# Nanobody substitutions against holo-[acyl-carrier-protein] synthase

The target was holo-[acyl-carrier-protein] synthase from Eubacteriales.

Target sequence: MYPGVDVIEIERVEQAFKRQPKLVERLFTERECKALKGKAVQSYAARFAGKEAILKTLGSELPGLSWHDIEILTNPSGEPIVYLSSRAMAKVSVRGGSQVRVSLSHNRTQAMAFAILT

Starting nanobody, numbered sequentially along the chain: QVQLVETGGGLVQPGGSLRLSCTASGFTLSNYDMNWVRQAPGKGLEWLSGIDSASGRTYYADSVKGRFTISRDNAKNTLYLQMNSLQPDDTAVYFCARDKPRDILDEPDYWGQGTQVTVSS

Computed backbone of the complex, before any changes:
Amino acid sequence: MYPGVDVIEIERVEQAFKRQPKLVERLFTERECKALKGKAVQSYAARFAGKEAILKTLGSELPGLSWHDIEILTNPSGEPIVYLSSRAMAKVSVRGGSQVRVSLSHNRTQAMAFAILT
Amino acid sequence: QVQLVETGGGLVQPGGSLRLSCTASGFTLSNYDMNWVRQAPGKGLEWLSGIDSASGRTYYADSVKGRFTISRDNAKNTLYLQMNSLQPDDTAVYFCARDKPRDILDEPDYWGQGTQVTVSS
């Protein structure tokens, strides 16, 4: 199994969204955007940290994947659920795994995520 | 060494069209997310459009959506911006820019020198 961790400053995420107005749609799928609508920037930052952590478990460098290849949604209990495209799932299989799980957290200034490929 | 060179700028009348080109050297353009950004006189940078390397999906600022089209020709290692229905407030220096791999929140790591577009009667 392969771990991945990411920590990011929430202000950095906020400033990036101001510089590029479509960055949210670039990072997040339509389903993710619907789930994040009306939420504070901390929620966006945590999801982005989640995608970064997941990429680290794959051992791959971009450019082989885009941000929409990794989708983080929540089940009714609020637990994050990872959905991977066929391209991303192929990389999981190359590393001998079958799924990726993620945990997300934030405080006032930072968001972080831990992911594991199993 | 990484280099980006914009061409195709010039003077055009309102309502006119131009196509900007950005030729990349020192890297394979299709492996990187690419952007067009402009700077009008006395103003800050305005992001206009981007293309995702892996999917080829394109994105546009609301100010240019429907008028501008980003595209690429991977065989020529060249990025394009087709600009239609140009107006005087489109007057600016236009840059192509390469995003850092894996670091989408940072500003682009390489920029061209820019090409001037002037929309005036």

All structures and outcomes here were predicted computationally, and none was tested experimentally.

## CDR2 and the hydrophobic patch under CDR3

The first candidate combined D to L at position 52, S to F at 53 and I to Y at 104, and was predicted to impair binding. In CDR3, I104 had rested against the target's L23, R26, L27, F48 and W67. Tyrosine kept only L27 and W67, suggesting a poorer fit to this largely hydrophobic patch. Both new CDR2 residues found contacts, but their neighbour A54 lost its own.

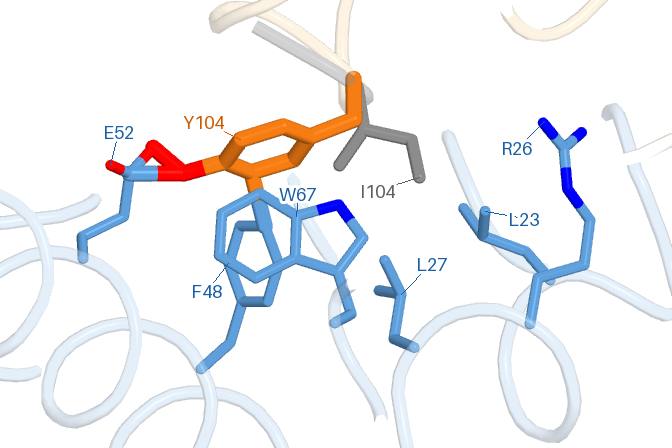
I to Y at position 104, with the old side chain gray, the new one orange and target residues, including L27, F48 and W67, blue. The close-ups each come from a single predicted structure, whose polar contacts are dashed; the text follows the consensus of the predictions, so the two can differ.

Changing D to E at positions 52 and 99, with P to F at 101, was predicted to be harmless, but was not kept. E52 hydrogen-bonded to the backbone of target W67, and F101 found no steady partner. E99 preserved the salt bridge to target R26, so a longer acid seemed acceptable there.

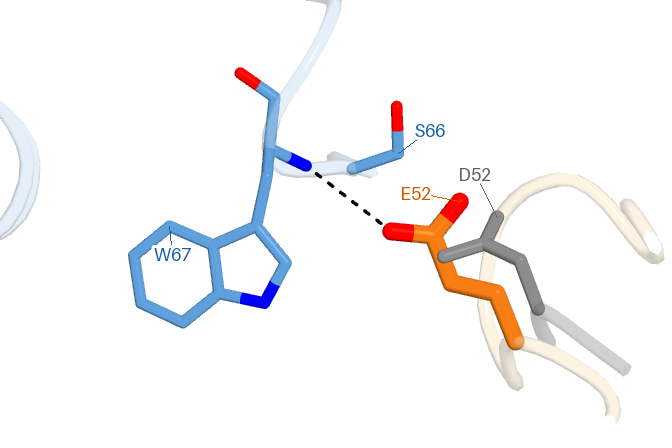
D to E at position 52, with target S66 and W67.

A candidate with D to E at position 33, I to P at 104 and E to P at 107 was expected to be a stronger binder, and became the best design so far. P104 still covered target L27, F48 and W67, and P107 stayed against target R19; the prolines may have stiffened CDR3 in a useful shape. In CDR1, E33 retained the salt bridge to target R26, which also gained a hydrogen bond from binder N35 and a salt bridge from binder D52.

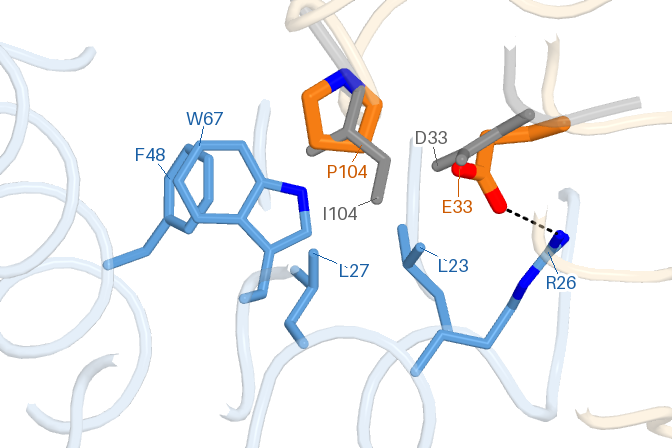
I to P at position 104 and D to E at 33, with target R26, L27, F48 and W67.

On that new background, R to K at position 102, L to F at 105 and D to N at 106 were together expected to hurt. Phenylalanine reached more of the target's hydrophobic surface, including I8, F17 and L23. However, the salt bridges from binder R102 to target E52 and from binder D106 to target R12 disappeared, and the extra packing apparently did not compensate.

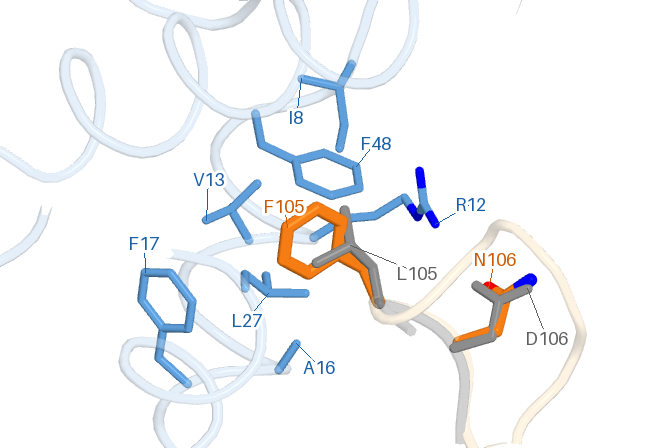
L to F at position 105 and D to N at 106, with target I8, R12, F17 and F48.

## CDR2 along target E25 and L65

The single substitution Y to D at position 59 was predicted to be very harmful. The ring had lain against target E25 and R26, whereas aspartate touched target K22, and binder D52 lost its bridge to R26. Removing a broad aromatic surface while placing an acid near the target's glutamate plausibly explained the cost.

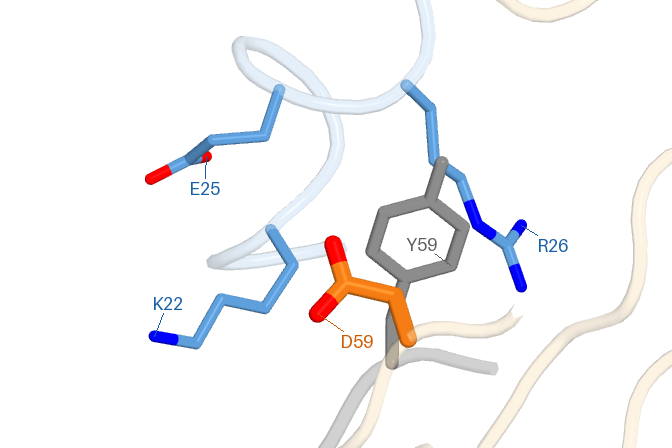
Y to D at position 59, with target K22, E25 and R26.

Changing A to V at position 54 was predicted to improve binding and was carried forward. Alanine had made no steady contact in the best design so far, while valine settled against target G64 and L65. Its extra methyl groups probably closed a small gap beside that loop.

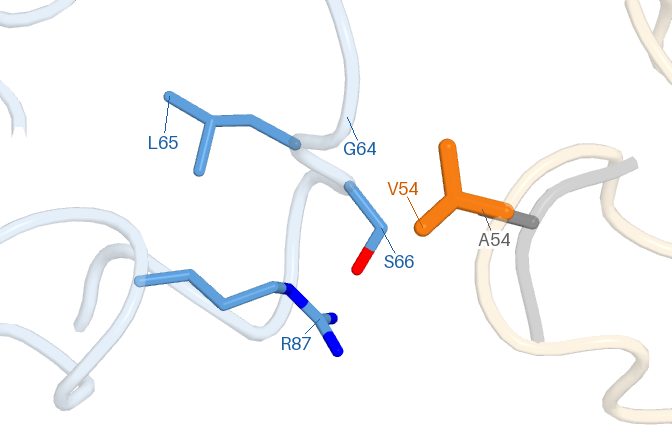
A to V at position 54, with target G64, L65, S66 and R87.

## The residues around target R26

The substitution D to N at position 99 was expected to give a weaker binder. Asparagine has nearly the shape of aspartate but no charge, and the salt bridge to target R26 vanished. That arginine also lost its bonds to binder N35, D52 and the I51 backbone, suggesting that the acid at 99 held it in place for its other partners.

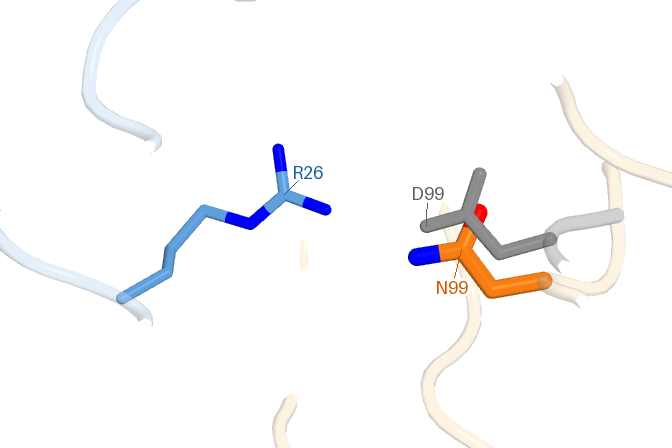
D to N at position 99, with target R26.

Combining V to Q at position 54, D to Y at 99 and R to F at 102 was predicted to impair binding severely. Y99 hydrogen-bonded to target Q20 and leaned on target R26, but could not pair with its charge. F102 gave up the salt bridge to target E52, and Q54 traded target L65 for R87. The new contacts seemed poor replacements for the lost charge pairs.

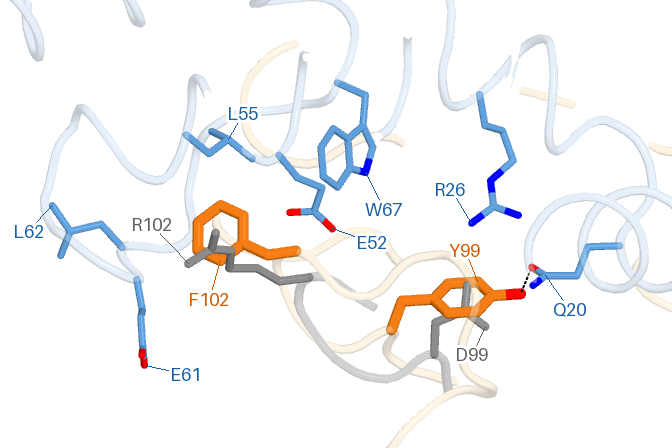
R to F at position 102 and D to Y at 99, with target Q20, R26, E52 and L62.

A candidate carrying E to Y at position 33, D to W at 52 and D to E at 106 was predicted to be harmful. E106 maintained the bridge to target R12, so suspicion fell on the aromatics. Both lay against target R26, but each replaced an acid that had formed a salt bridge with it.

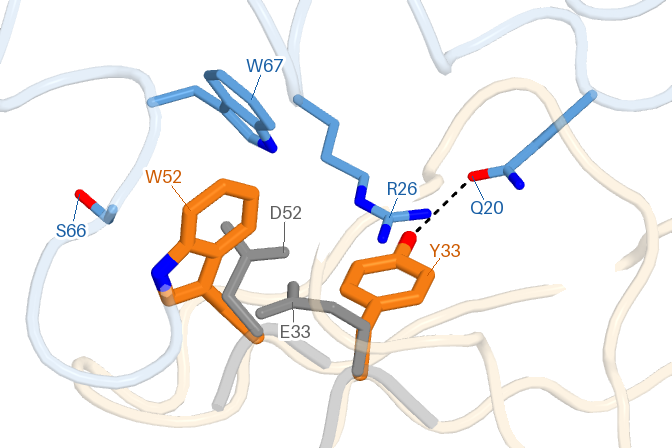
D to W at position 52 and E to Y at 33, with target Q20, R26, S66 and W67.

Reverting E to D at position 33 was expected to neither help nor hurt, and E33 stayed. The shorter acid still bridged to target R26, although binder I51 and D52 lost their bonds to it. Those particular links therefore looked dispensable.

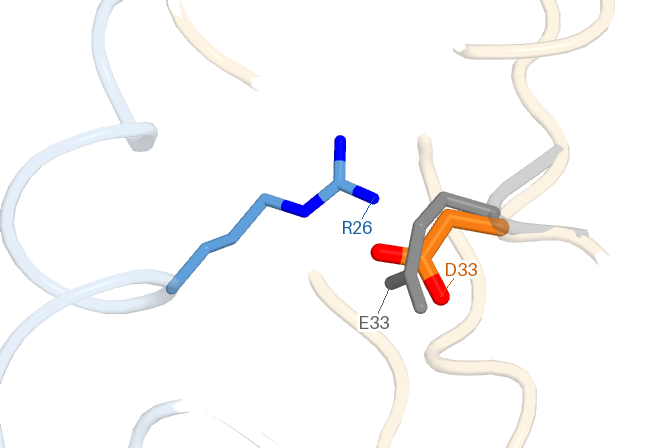
E to D at position 33, with target R26.

Adding V to A at position 54 and P to L at 101 to the same E to D at 33 was predicted to be harmless, and was not adopted. D33 now only grazed target R26, and L101 scarcely reached target L62. Alanine here contacted target G64, L65 and S66, which may explain why valine was not missed.

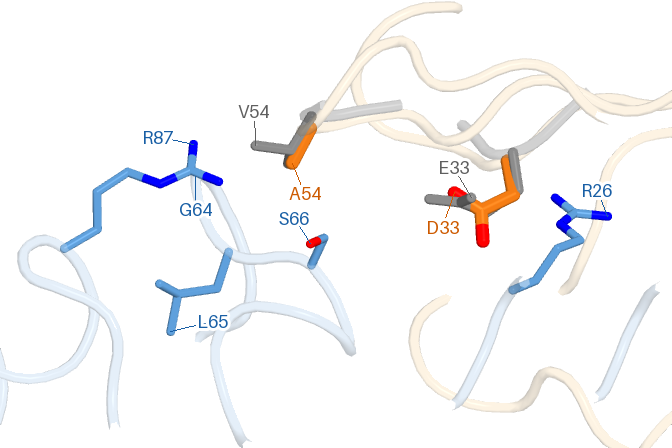
V to A at position 54 and E to D at 33, with target R26, G64, L65 and S66.

## CDR3 beside target R12 and R19

Together, V to I at position 54, P to L at 104 and L to Y at 105 were expected to hurt. L104 contacted target L23 and R26 in place of F48 and W67. Y105 gained target I8 but lost V13 and A16, I54 lost target L65, and binder D103 no longer bridged to target R12. These larger side chains apparently displaced packing more than they extended it.

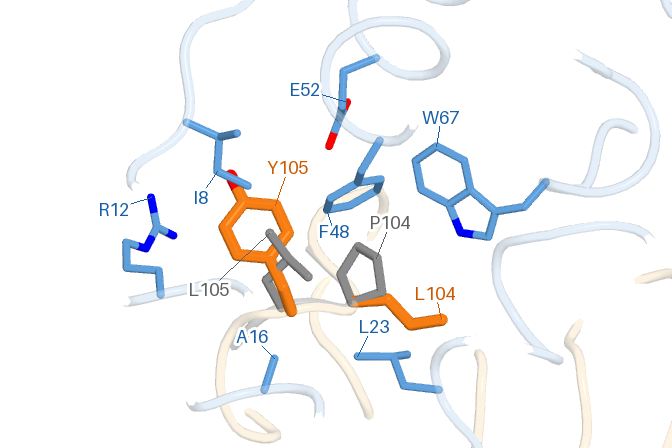
L to Y at position 105 and P to L at 104, with target I8, A16, L23, F48 and W67.

Reverting P to E at position 107 was predicted to leave binding about the same, and proline was retained. Either residue lay against target R19. Since the reversion at 33 had also been neutral, P104 became the likeliest source of their earlier joint gain, although it was never tested alone.

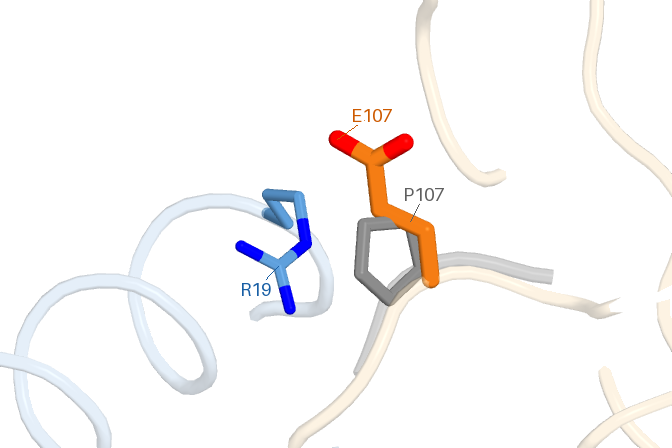
P to E at position 107, with target R19.

The candidate with G to A at position 50, D to N at 99 and D to P at 106 was expected to be a weaker binder. A50 touched target R26, but N99 again gave up the salt bridge, which alone might have explained the result. P106 exchanged the bridge to target R12 for packing against A16, R19 and Q20, and the backbone of binder L105 lost its hydrogen bond to target R19.

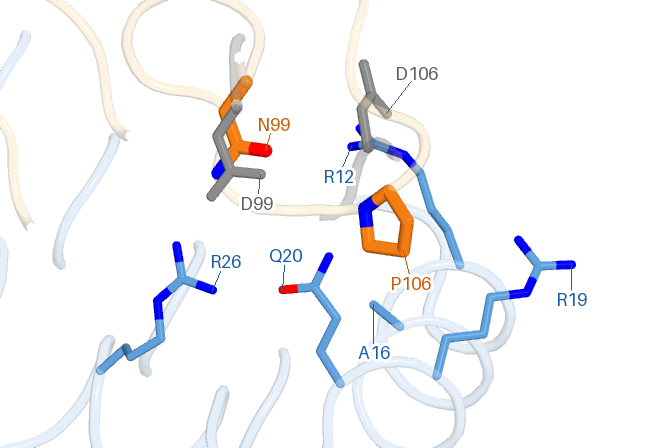
D to P at position 106 and D to N at 99, with target R12, R19, Q20 and R26.

Changing K to R at position 100, D to K at 103 and D to Y at 106 was predicted to be helpful, and all three entered the best design so far. Both aspartates had formed salt bridges with target R12. Y106 now lay against that arginine and hydrogen-bonded to it, while R100 and K103 had no steady partners. An aromatic ring suits arginine's flat guanidinium group, making tyrosine a plausible contributor, but no candidate isolated it.

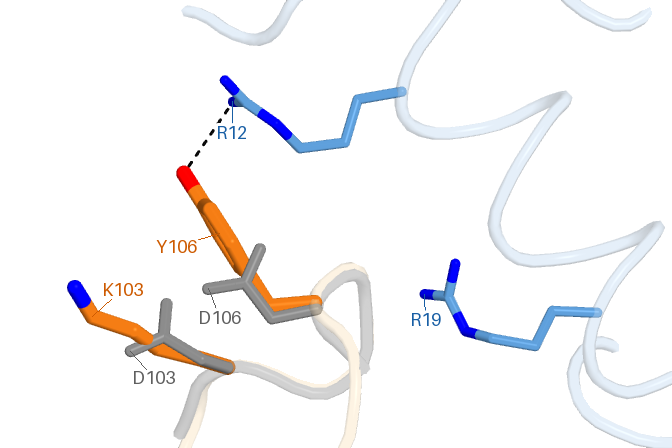
D to Y at position 106 and D to K at 103, with target R12 and R19.

## The target surface from L55 to H68

On this background, E to D at position 33, V to A at 54 and P to L at 101 were again predicted to be harmless and were left out. D33 lost the bridge to target R26, A54 touched target S66 instead of G64 and L65, and L101 had no steady contact. The contacts did not explain why these losses were tolerated.

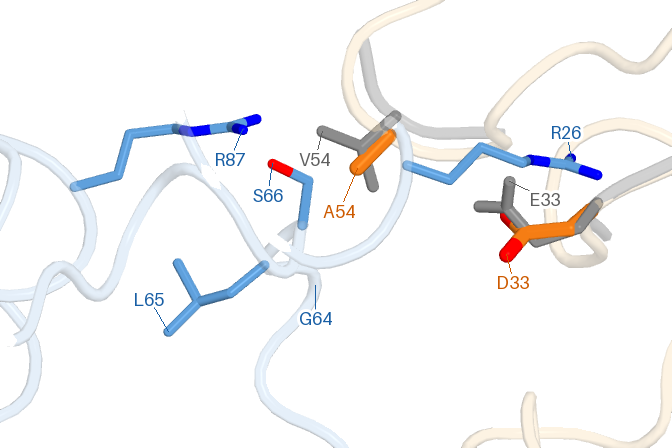
V to A at position 54 and E to D at 33, with target R26, G64, L65 and S66.

The combination of V to W at position 54, R to L at 57 and P to L at 104 was expected to hurt badly. W54 kept only target G64, and L57 lost the hydrogen bond and most of the contact that arginine had made with target H68. L104 once more let go of target F48 and W67, suggesting that proline's compact ring suited those aromatics better.

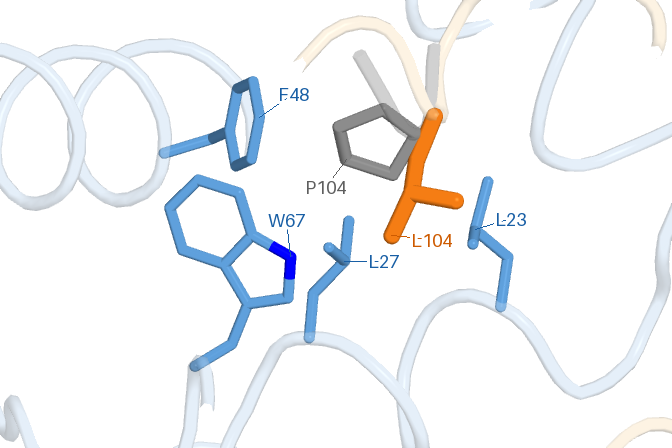
P to L at position 104, with target L23, L27, F48 and W67.

A candidate with D to L at position 99, R to P at 102 and L to W at 105 was expected to be a much weaker binder. The nanobody shifted on the target, and L99 offered no charge to target R26. P102 left target L55 and L62 for E52 and W67. W105, perhaps too bulky, lost target A16 and F48 along with the backbone hydrogen bond to R19.

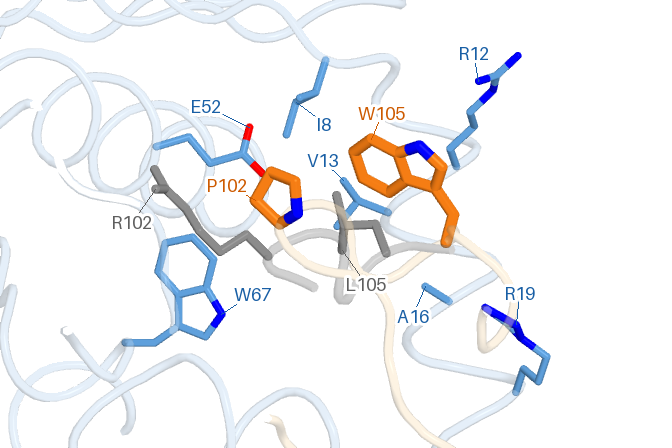
L to W at position 105 and R to P at 102, with target I8, R12, V13, E52 and W67.

Changing G to E at position 50, D to N at 99 and R to L at 102 was predicted to impair binding greatly. E50 supplied a new salt bridge to target R26, yet that arginine lost its bonds to binder positions 35, 51, 52 and 99. L102 made only glancing contacts where arginine had rested on target L55 and L62. In this combination, an acid at another position apparently could not stand in for D99.

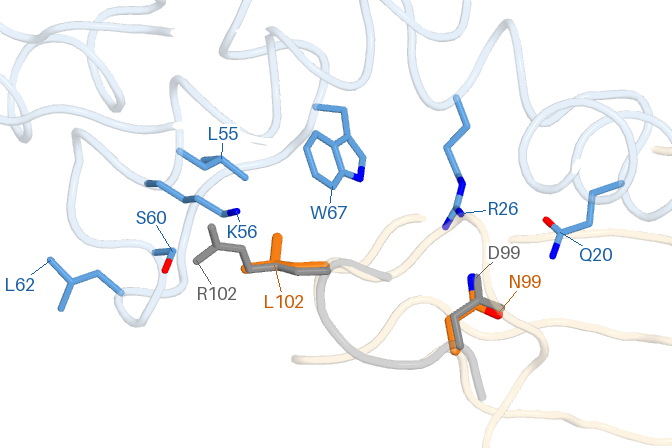
R to L at position 102 and D to N at 99, with target R26, L55, S60 and L62.

## The whole interface

The best design overall was expected to be a much stronger binder than the starting nanobody. It carried D to E at position 33, A to V at 54, K to R at 100, D to K at 103, I to P at 104, D to Y at 106 and E to P at 107, and its interface was modelled with confidence.

Final sequence: QVQLVETGGGLVQPGGSLRLSCTASGFTLSNYEMNWVRQAPGKGLEWLSGIDSVSGRTYYADSVKGRFTISRDNAKNTLYLQMNSLQPDDTAVYFCARDRPRKPLYPPDYWGQGTQVTVSS

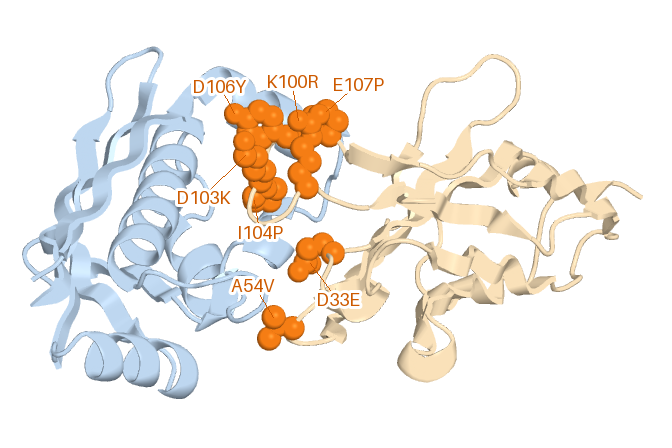
The final complex, with the target pale blue, the binder pale orange and side chains that differ from the start as orange spheres.

Above all, the predictions favored a polar, acidic nest for target R26. Binder position 99 needed an acid, and every candidate that removed it fared worse. Binder E33, N35 and D52 completed the nest, with either acid acceptable at 33, while Y59 supplied an aromatic face against target E25 and R26.

On the hydrophobic surfaces, the predictions favored modest side chains: proline at binder position 104 against target L27, F48 and W67, leucine at 105 against target V13, A16 and F48, and valine at 54 beside target G64 and L65, where alanine sometimes served equally well. Target R12 did not require an acidic partner, since the best design met it with tyrosine at 106. Binder R57 on target H68 and binder R102 on target L55 and L62 looked worth keeping, although neither was changed alone.

The changes to avoid, by these predictions, were neutralizing position 99 and putting aspartate at 59. With less certainty, because they came in combinations, so were aromatics replacing the acids at 33 and 52 and bulkier residues at 104 or 105.